Scientist: How does a small helical binder grip a surface that mixes aromatic rings, charged side chains and exposed backbone? It has to cover the greasy parts without stranding polar groups away from water. The target is the endolytic peptidoglycan transglycosylase RlpA.

Target sequence: MTKTLTTAALLMTLLPIAFESQARPNPGHTQKGMASYYHDSLHGQKTASGQRYSKNRLSAAHKTLPLGTQIRVTDTLTGNSIVVRVNDRGPFVKGRIVDLSREAASELGMIKRGVTSVKLEVLSLPPRHDS

Starting minibinder: MEELFEKLLTEHAEKLEKTKTKAEAKEVVKAGMKEARKELKAAGVSKDDYERVKFHVNNAGAVYGDLVEQ

Modelled complex:
Amino acid sequence: MTKTLTTAALLMTLLPIAFESQARPNPGHTQKGMASYYHDSLHGQKTASGQRYSKNRLSAAHKTLPLGTQIRVTDTLTGNSIVVRVNDRGPFVKGRIVDLSREAASELGMIKRGVTSVKLEVLSLPPRHDS
Amino acid sequence: MEELFEKLLTEHAEKLEKTKTKAEAKEVVKAGMKEARKELKAAGVSKDDYERVKFHVNNAGAVYGDLVEQ
Repeated sequence: MTKTLTTAALLMTLLPIAFESQARPNPGHTQKGMASYYHDSLHGQKTASGQRYSKNRLSAAHKTLPLGTQIRVTDTLTGNSIVVRVNDRGPFVKGRIVDLSREAASELGMIKRGVTSVKLEVLSLPPRHDS
Repeated sequence: MEELFEKLLTEHAEKLEKTKTKAEAKEVVKAGMKEARKELKAAGVSKDDYERVKFHVNNAGAVYGDLVEQ
């Protein structure tokens, strides 16, 4: 039995090059996956940005994009698009890359499907003073 | 920690996808809340992380509950 634990231990001891909780990809960066949305009943609850979720705003949750990032979300089934701003963290369901506000999901036309396949494109990033 | 959240919420969504009535979806939410409380307490997660998982358990239940009624 070959011992590859030394290699794994080396990888585990690599210096954290950067804390990756907030990725900063260039504008034009894309990601594909599934989208879901926030229900109306969550209106007014706090998000990771400190802003409260508003069902009537065009907003999104993303696991790693900086808060304030503007993204275009395109439904790959219909070709419809919407532009939203990241103000929360998540989703945490495997294969999902974005949760939309209720209004954004409605404008995209995905309410009755609940979950849809999307392409996400980064349009702009917030200033480097991360918060 | 994120893997635990993913496991819990992915399994919850899968169970909700199989429900046919709002009453069934509510039972899945009740079970998902119990599972989350047990697993997250055992893992020692922060109160904030626990509240975020509860947020998502309730959200998924509400969305799927509406979907099964249309």

Colleague: The binder meets that surface with its first and third helices. All structures and binding changes here are computed predictions, unconfirmed by measurement.

Scientist: Take histidine in place of Gln70. That terminal glutamine rests against the target's Lys112 and hydrogen-bonds to its backbone.

Colleague: The variant ranks worse than the start, which remains the current lead. His70 makes no lasting contact, perhaps because the ring cannot reach where the flexible amide does.

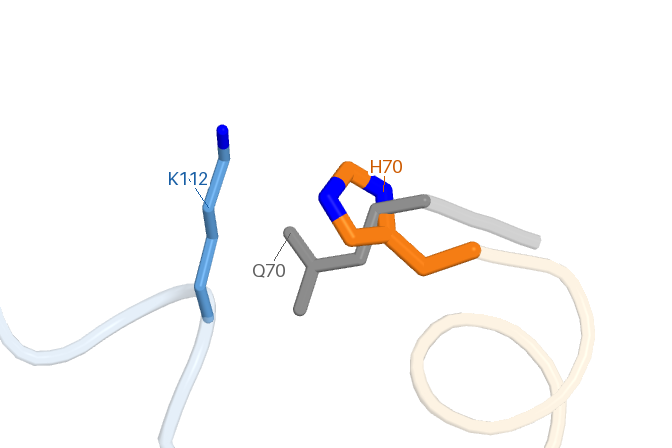
Histidine in place of Gln70 near target Lys112, with the old side chain gray, the new one orange and target residues blue. Only one of the repeated predictions is pictured each time, with dashes for its possible hydrogen bonds; the text counts only contacts that most of the models share.

Scientist: What about leucine in place of Phe55, on the third helix? The ring lies against the target's Tyr38, Leu42 and Gln45.

Colleague: Computed binding goes down sharply, and no reliable bound arrangement emerges. Leucine is hydrophobic too, so the patch probably needs the ring's breadth and flatness.

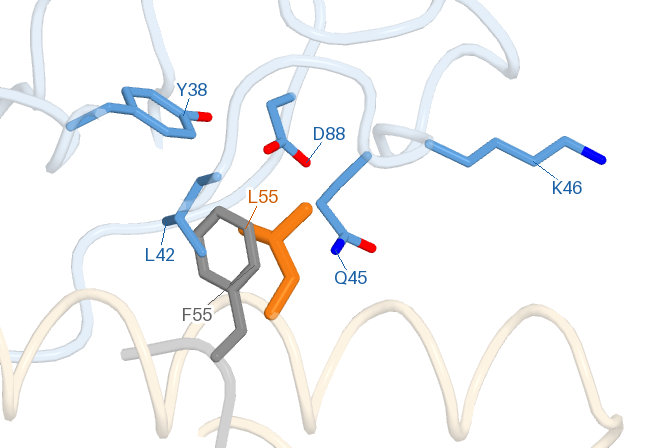
Leucine in place of Phe55, beside target Tyr38, Leu42 and Gln45.

Scientist: And valine in place of Leu9 with tryptophan in place of Val63? Leu9, on the first helix, touches target Phe92, while Val63 meets target Tyr37 and His39.

Colleague: The pair comes out far behind in the prediction, with its placement uncertain. Valine may fall short, or tryptophan may crowd its neighbors, but the effects cannot be separated.

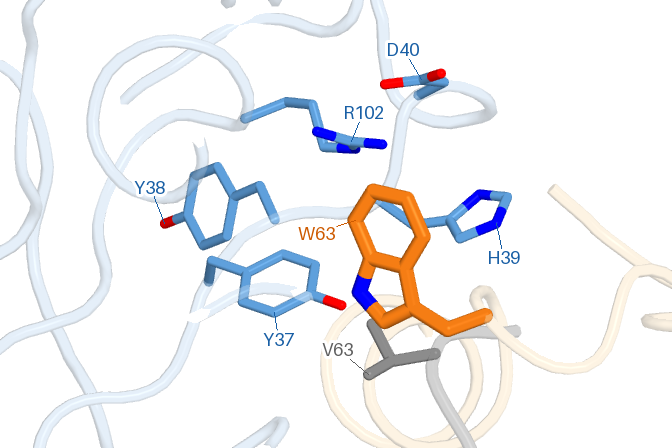
Tryptophan in place of Val63, overlaid on the earlier pose near target Tyr37 and His39.

Scientist: The binder's Asn59 hydrogen-bonds to the backbone of target Tyr37 and His39, and touches target Tyr38 and Leu42. What happens with phenylalanine in place of Asn59?

Colleague: Predicted binding is greatly reduced, and the binder finds no convincing position. A phenyl ring cannot make those hydrogen bonds and would likely cover backbone groups while leaving them unpaired.

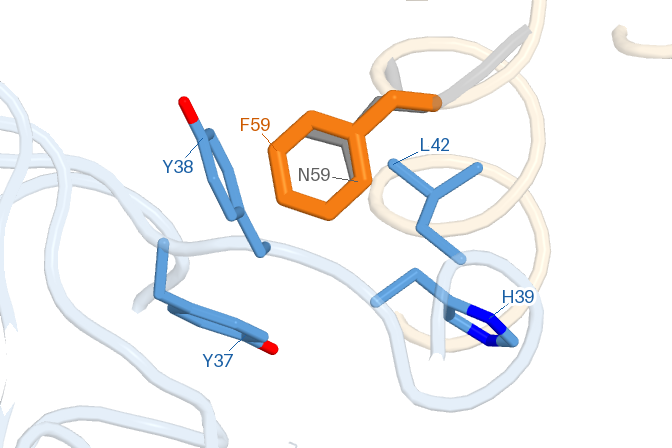
Phenylalanine in place of Asn59, overlaid on the earlier pose near target Tyr37, Tyr38 and His39.

Scientist: Then a polar swap at that same backbone contact, glutamate in place of Asn59?

Colleague: It underperforms heavily in silico, also without a dependable pose. Asparagine both donates and accepts hydrogen bonds. Glutamate is longer, charged and only accepts, which probably mismatches this backbone.

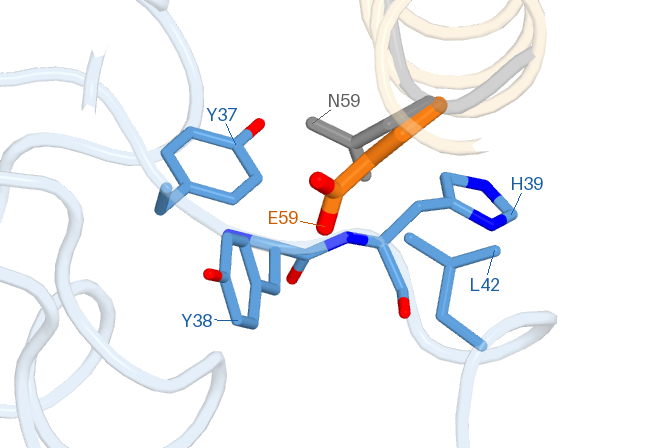
Glutamate in place of Asn59, overlaid on the earlier pose near target Tyr37, His39 and Leu42.

Scientist: Consider glutamine in place of Glu6 with proline in place of Ala62. The originals touch the target's Lys94 and His39, respectively.

Colleague: That ranks far worse, and the complex is poorly defined. Proline lacks the backbone hydrogen a helix relies on and may distort the third helix, though the glutamine could contribute.

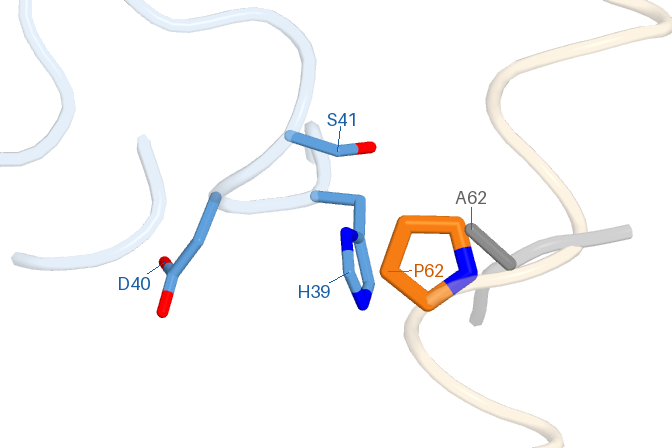
Proline in place of Ala62, overlaid on the earlier pose near target His39, Asp40 and Ser41.

Scientist: On the first helix, Ala13 sits against the target's Val93. How does arginine in place of Ala13 fare?

Colleague: Computed binding drops steeply, leaving no trustworthy pose. A long, charged side chain seems ill suited to this close, nonpolar contact.

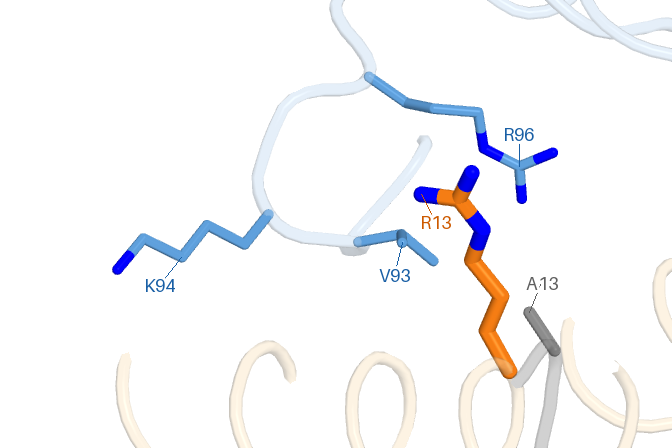
Arginine in place of Ala13, near target Val93, Lys94 and Arg96.

Scientist: What does serine in place of Phe55 do, where the ring covers target Tyr38, Leu42 and Gln45?

Colleague: It falls far behind in the prediction and cannot be placed reliably. Small, polar serine presumably leaves the patch uncovered.

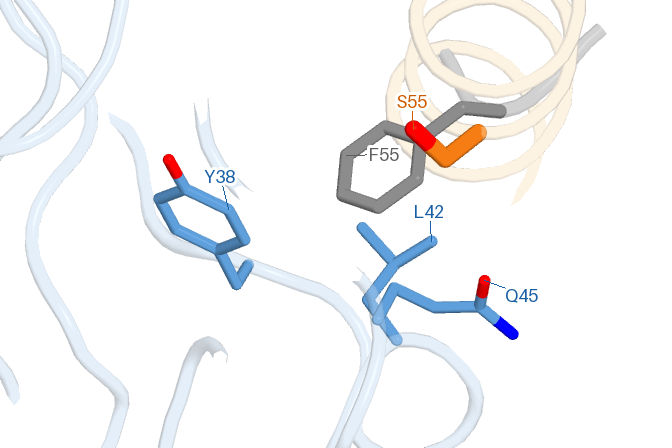
Serine in place of Phe55, beside target Tyr38, Leu42 and Gln45.

Scientist: And valine in place of Ala13, at the contact with target Val93?

Colleague: This variant outperforms the start by a wide margin in silico and becomes the current lead. Val13 still touches target Val93. Elsewhere, binder Glu6 gains contact with target Phe92, and binder Tyr64 hydrogen-bonds to target Arg96. A compact hydrophobic group probably fills the space better than alanine, without arginine's length or charge, and may settle the surrounding interface.

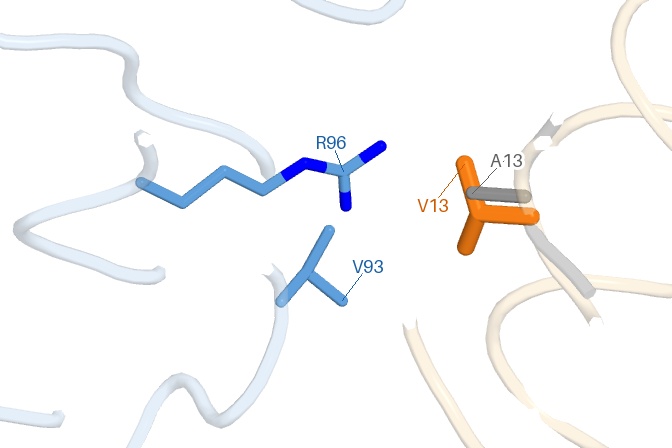
Valine in place of Ala13, near target Val93 and Arg96.

Scientist: With Val13 carried forward, what about glycine in place of Asn59 and glutamine in place of Leu67? Asn59 holds the target's backbone, and Leu67 now lies along target Lys112, Arg113 and Gly114.

Colleague: Predicted binding is much reduced, with no clear docking position. Glycine removes the amide and can loosen a helix, while glutamine makes a greasy contact polar. Either could be responsible.

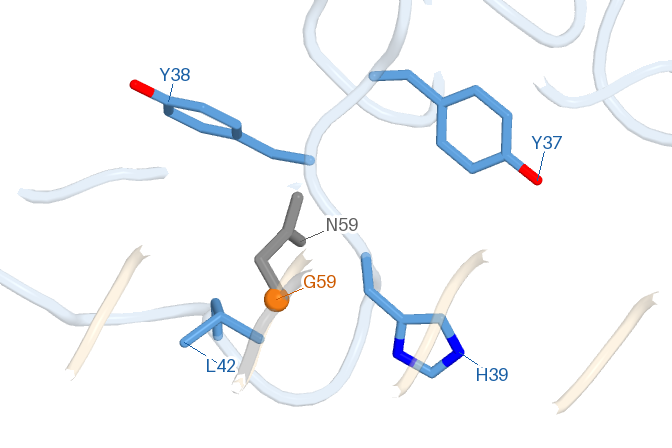
Glycine in place of Asn59, overlaid on the earlier pose near target Tyr37, Tyr38 and His39.

Scientist: Suppose we have tryptophan in place of both Phe55 and Tyr64. The first covers target Tyr38, Leu42 and Gln45, and the second hydrogen-bonds to target Arg96.

Colleague: That ranks far worse than the current lead. Trp55 keeps those neighbors and adds a hydrogen bond to target Gln45, but Trp64 has no stable contact. Binder His56 also loses target Tyr38, and binder Leu67 loses target Arg113. The larger rings may shift the helix, so a new hydrogen bond need not mean a better interface.

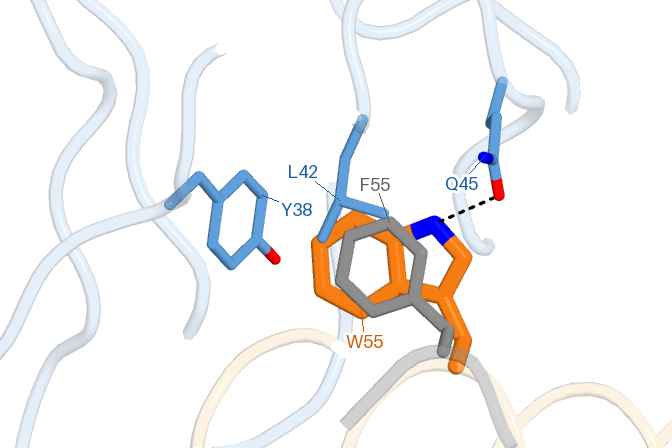
Tryptophan in place of Phe55, beside target Tyr38, Leu42 and Gln45.

Scientist: In the current lead, His56 touches the target's Tyr38 and Phe92. What comes of valine in place of His56?

Colleague: Computed binding goes down a long way, and the pose becomes uncertain. Short, branched valine probably cannot span the two aromatic rings.

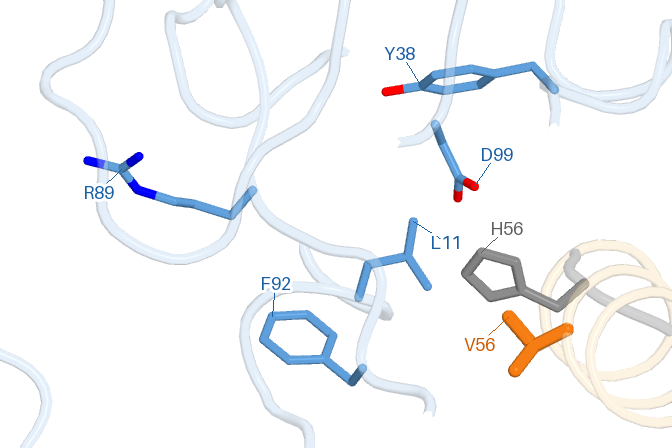
Valine in place of His56, near target Tyr38, Arg89 and Phe92.

Scientist: How about lysine in place of Arg52 with methionine in place of Phe55? Arg52 forms a salt bridge with target Asp88 and a hydrogen bond to the backbone of target Lys46. Phe55 covers its usual patch.

Colleague: Together they underperform badly in silico. Lys52 only grazes target Phe92, Met55 retains just target Leu42, and the binder's Glu2, Phe5 and Glu6 all lose target Phe92. Even chemically similar swaps seem able to disturb the other helix, though neither can be blamed alone.

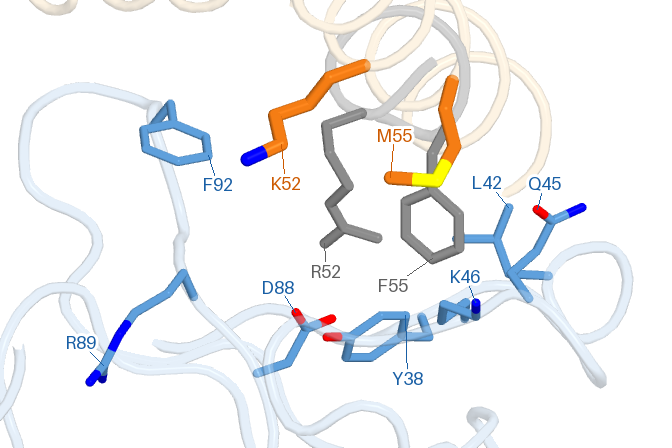
Methionine in place of Phe55 and lysine in place of Arg52, near target Leu42, Asp88 and Phe92.

Scientist: And lysine in place of His56, against target Tyr38 and Phe92?

Colleague: It comes out far behind in the prediction, lacking a credible pose. Lysine has the reach that valine lacks, which suggests that histidine's flat ring is what suits these aromatic neighbors.

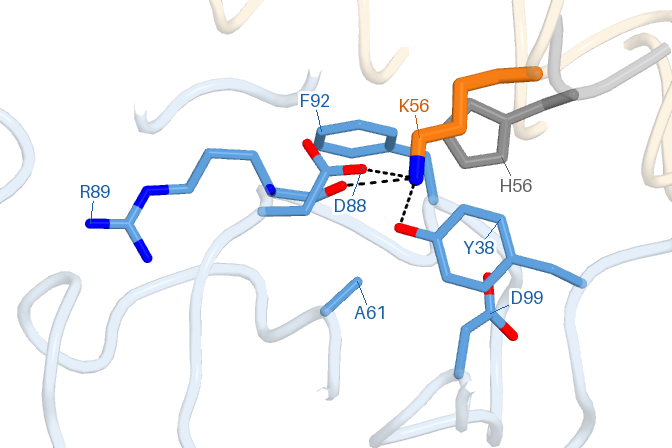
Lysine in place of His56, near target Tyr38, Phe92 and Asp99.

Scientist: What of arginine in place of Asn59 with leucine in place of Asp66? Asn59 bonds to the backbone of target Tyr37 and His39, and Asp66 also hydrogen-bonds to that histidine.

Colleague: Predicted binding is strongly reduced, and no definite complex appears. Arginine is probably too long for the asparagine's niche, and leucine cannot replace the aspartate's bond. Their separate costs are unknown.

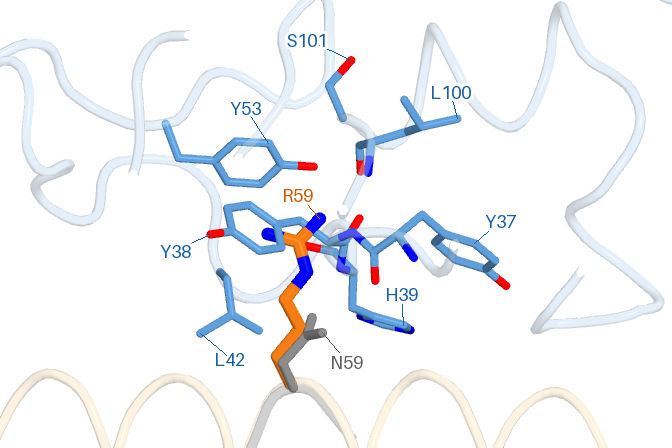
Arginine in place of Asn59, overlaid on the earlier pose near target Tyr37, Tyr38 and His39.

Scientist: Take phenylalanine in place of Glu6 and tyrosine in place of Arg52. Glu6 touches target Phe92 and Lys94, while Arg52 links to target Lys46 and Asp88.

Colleague: The variant ranks far worse, with its position unresolved. Rigid rings may fit poorly where flexible, charged chains lie, at either site or both.

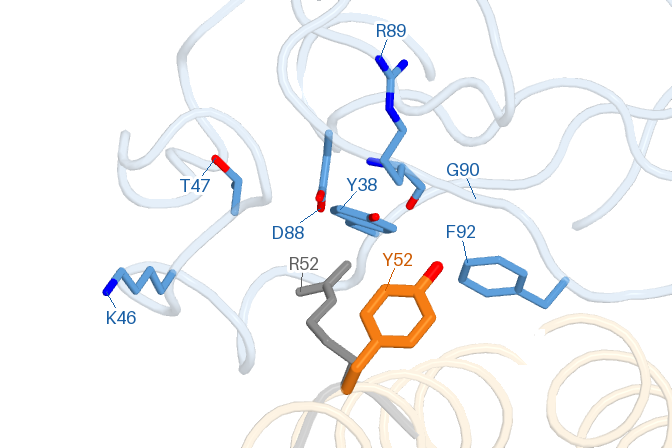
Tyrosine in place of Arg52, overlaid on the earlier pose near target Lys46, Asp88 and Arg89.

Scientist: What about histidine in place of Glu2 with lysine in place of Ala62? Glu2 makes a salt bridge with target Lys63 and touches target Phe92. Ala62 meets target His39.

Colleague: Computed binding falls sharply. His2 still touches target Phe92 and Lys62 still meets target His39, but the salt bridge is gone and binder His56 loses target Tyr38. Those losses may matter, though the contacts do not fully explain so large a drop.

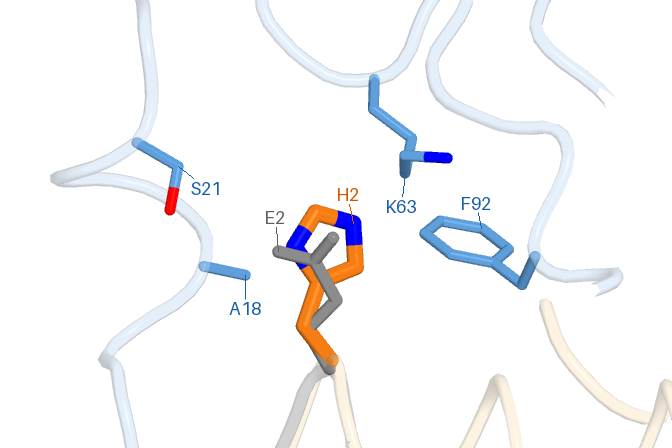
Histidine in place of Glu2 near target Lys63 and Phe92, with the old binder overlaid on the new pose.

Scientist: And isoleucine in place of Arg52 with leucine in place of Ala60? Arg52 has its polar links to target Lys46 and Asp88, while Ala60 has no consistent target contact.

Colleague: Predicted binding is improved, making this the current lead. Ile52 gives up those links and rests on target Ala48, Leu60 lightly brushes target Val93 and Arg96, and binder Phe55 gains target Thr47. Closer nonpolar packing may outweigh the lost salt bridge, but the credit belongs to the pair.

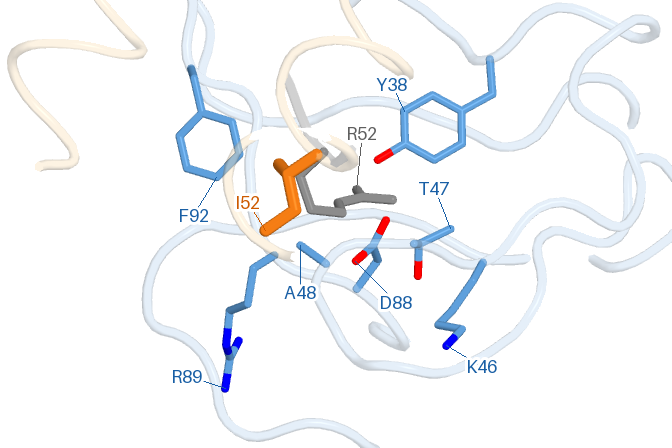
Isoleucine in place of Arg52, near target Lys46, Thr47, Ala48 and Asp88.

Scientist: Which design is best overall?

Colleague: The one carrying Val13, Ile52 and Leu60. It ranks far better than the start, and its interface is predicted with confidence.

Final sequence: MEELFEKLLTEHVEKLEKTKTKAEAKEVVKAGMKEARKELKAAGVSKDDYEIVKFHVNNLGAVYGDLVEQ

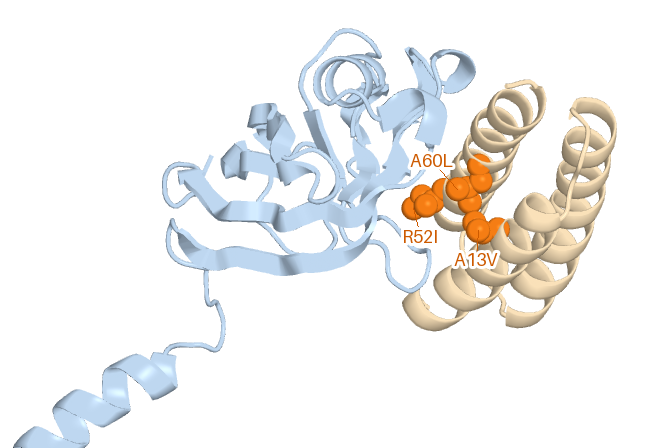
The whole final complex, with the target pale blue, the binder pale orange and side chains that differ from the start as orange spheres.

Scientist: So what does this target want from a binder?

Colleague: The predictions favor a closely fitted third helix. That means Phe55 on the patch around target Tyr38 and Leu42, the ring of His56 against target Tyr38 and Phe92, and the short amide of Asn59 bonded to the target's backbone. Binder Ala62, Val63 and Asp66 surround target His39, Tyr64 bonds to target Arg96, and Leu67 covers target Lys112 to Gly114, although these positions change only in paired swaps. Glutamine is preferred over histidine at position 70, despite making no steady contact in the final complex.

On the first helix, the favored design sets Phe5 and Leu9 against target Phe92, bonds Thr10 to the backbone of target Lys94, and puts compact, hydrophobic Val13 against target Val93. Nonpolar Ile52 and Leu60 are favored together, so the salt bridge to target Asp88 appears dispensable.

The predictions argue against a long, charged residue at binder position 13, removing the rings at 55 or 56, and replacing Asn59. More tentatively, they also discourage proline or bulky tryptophans along the third helix.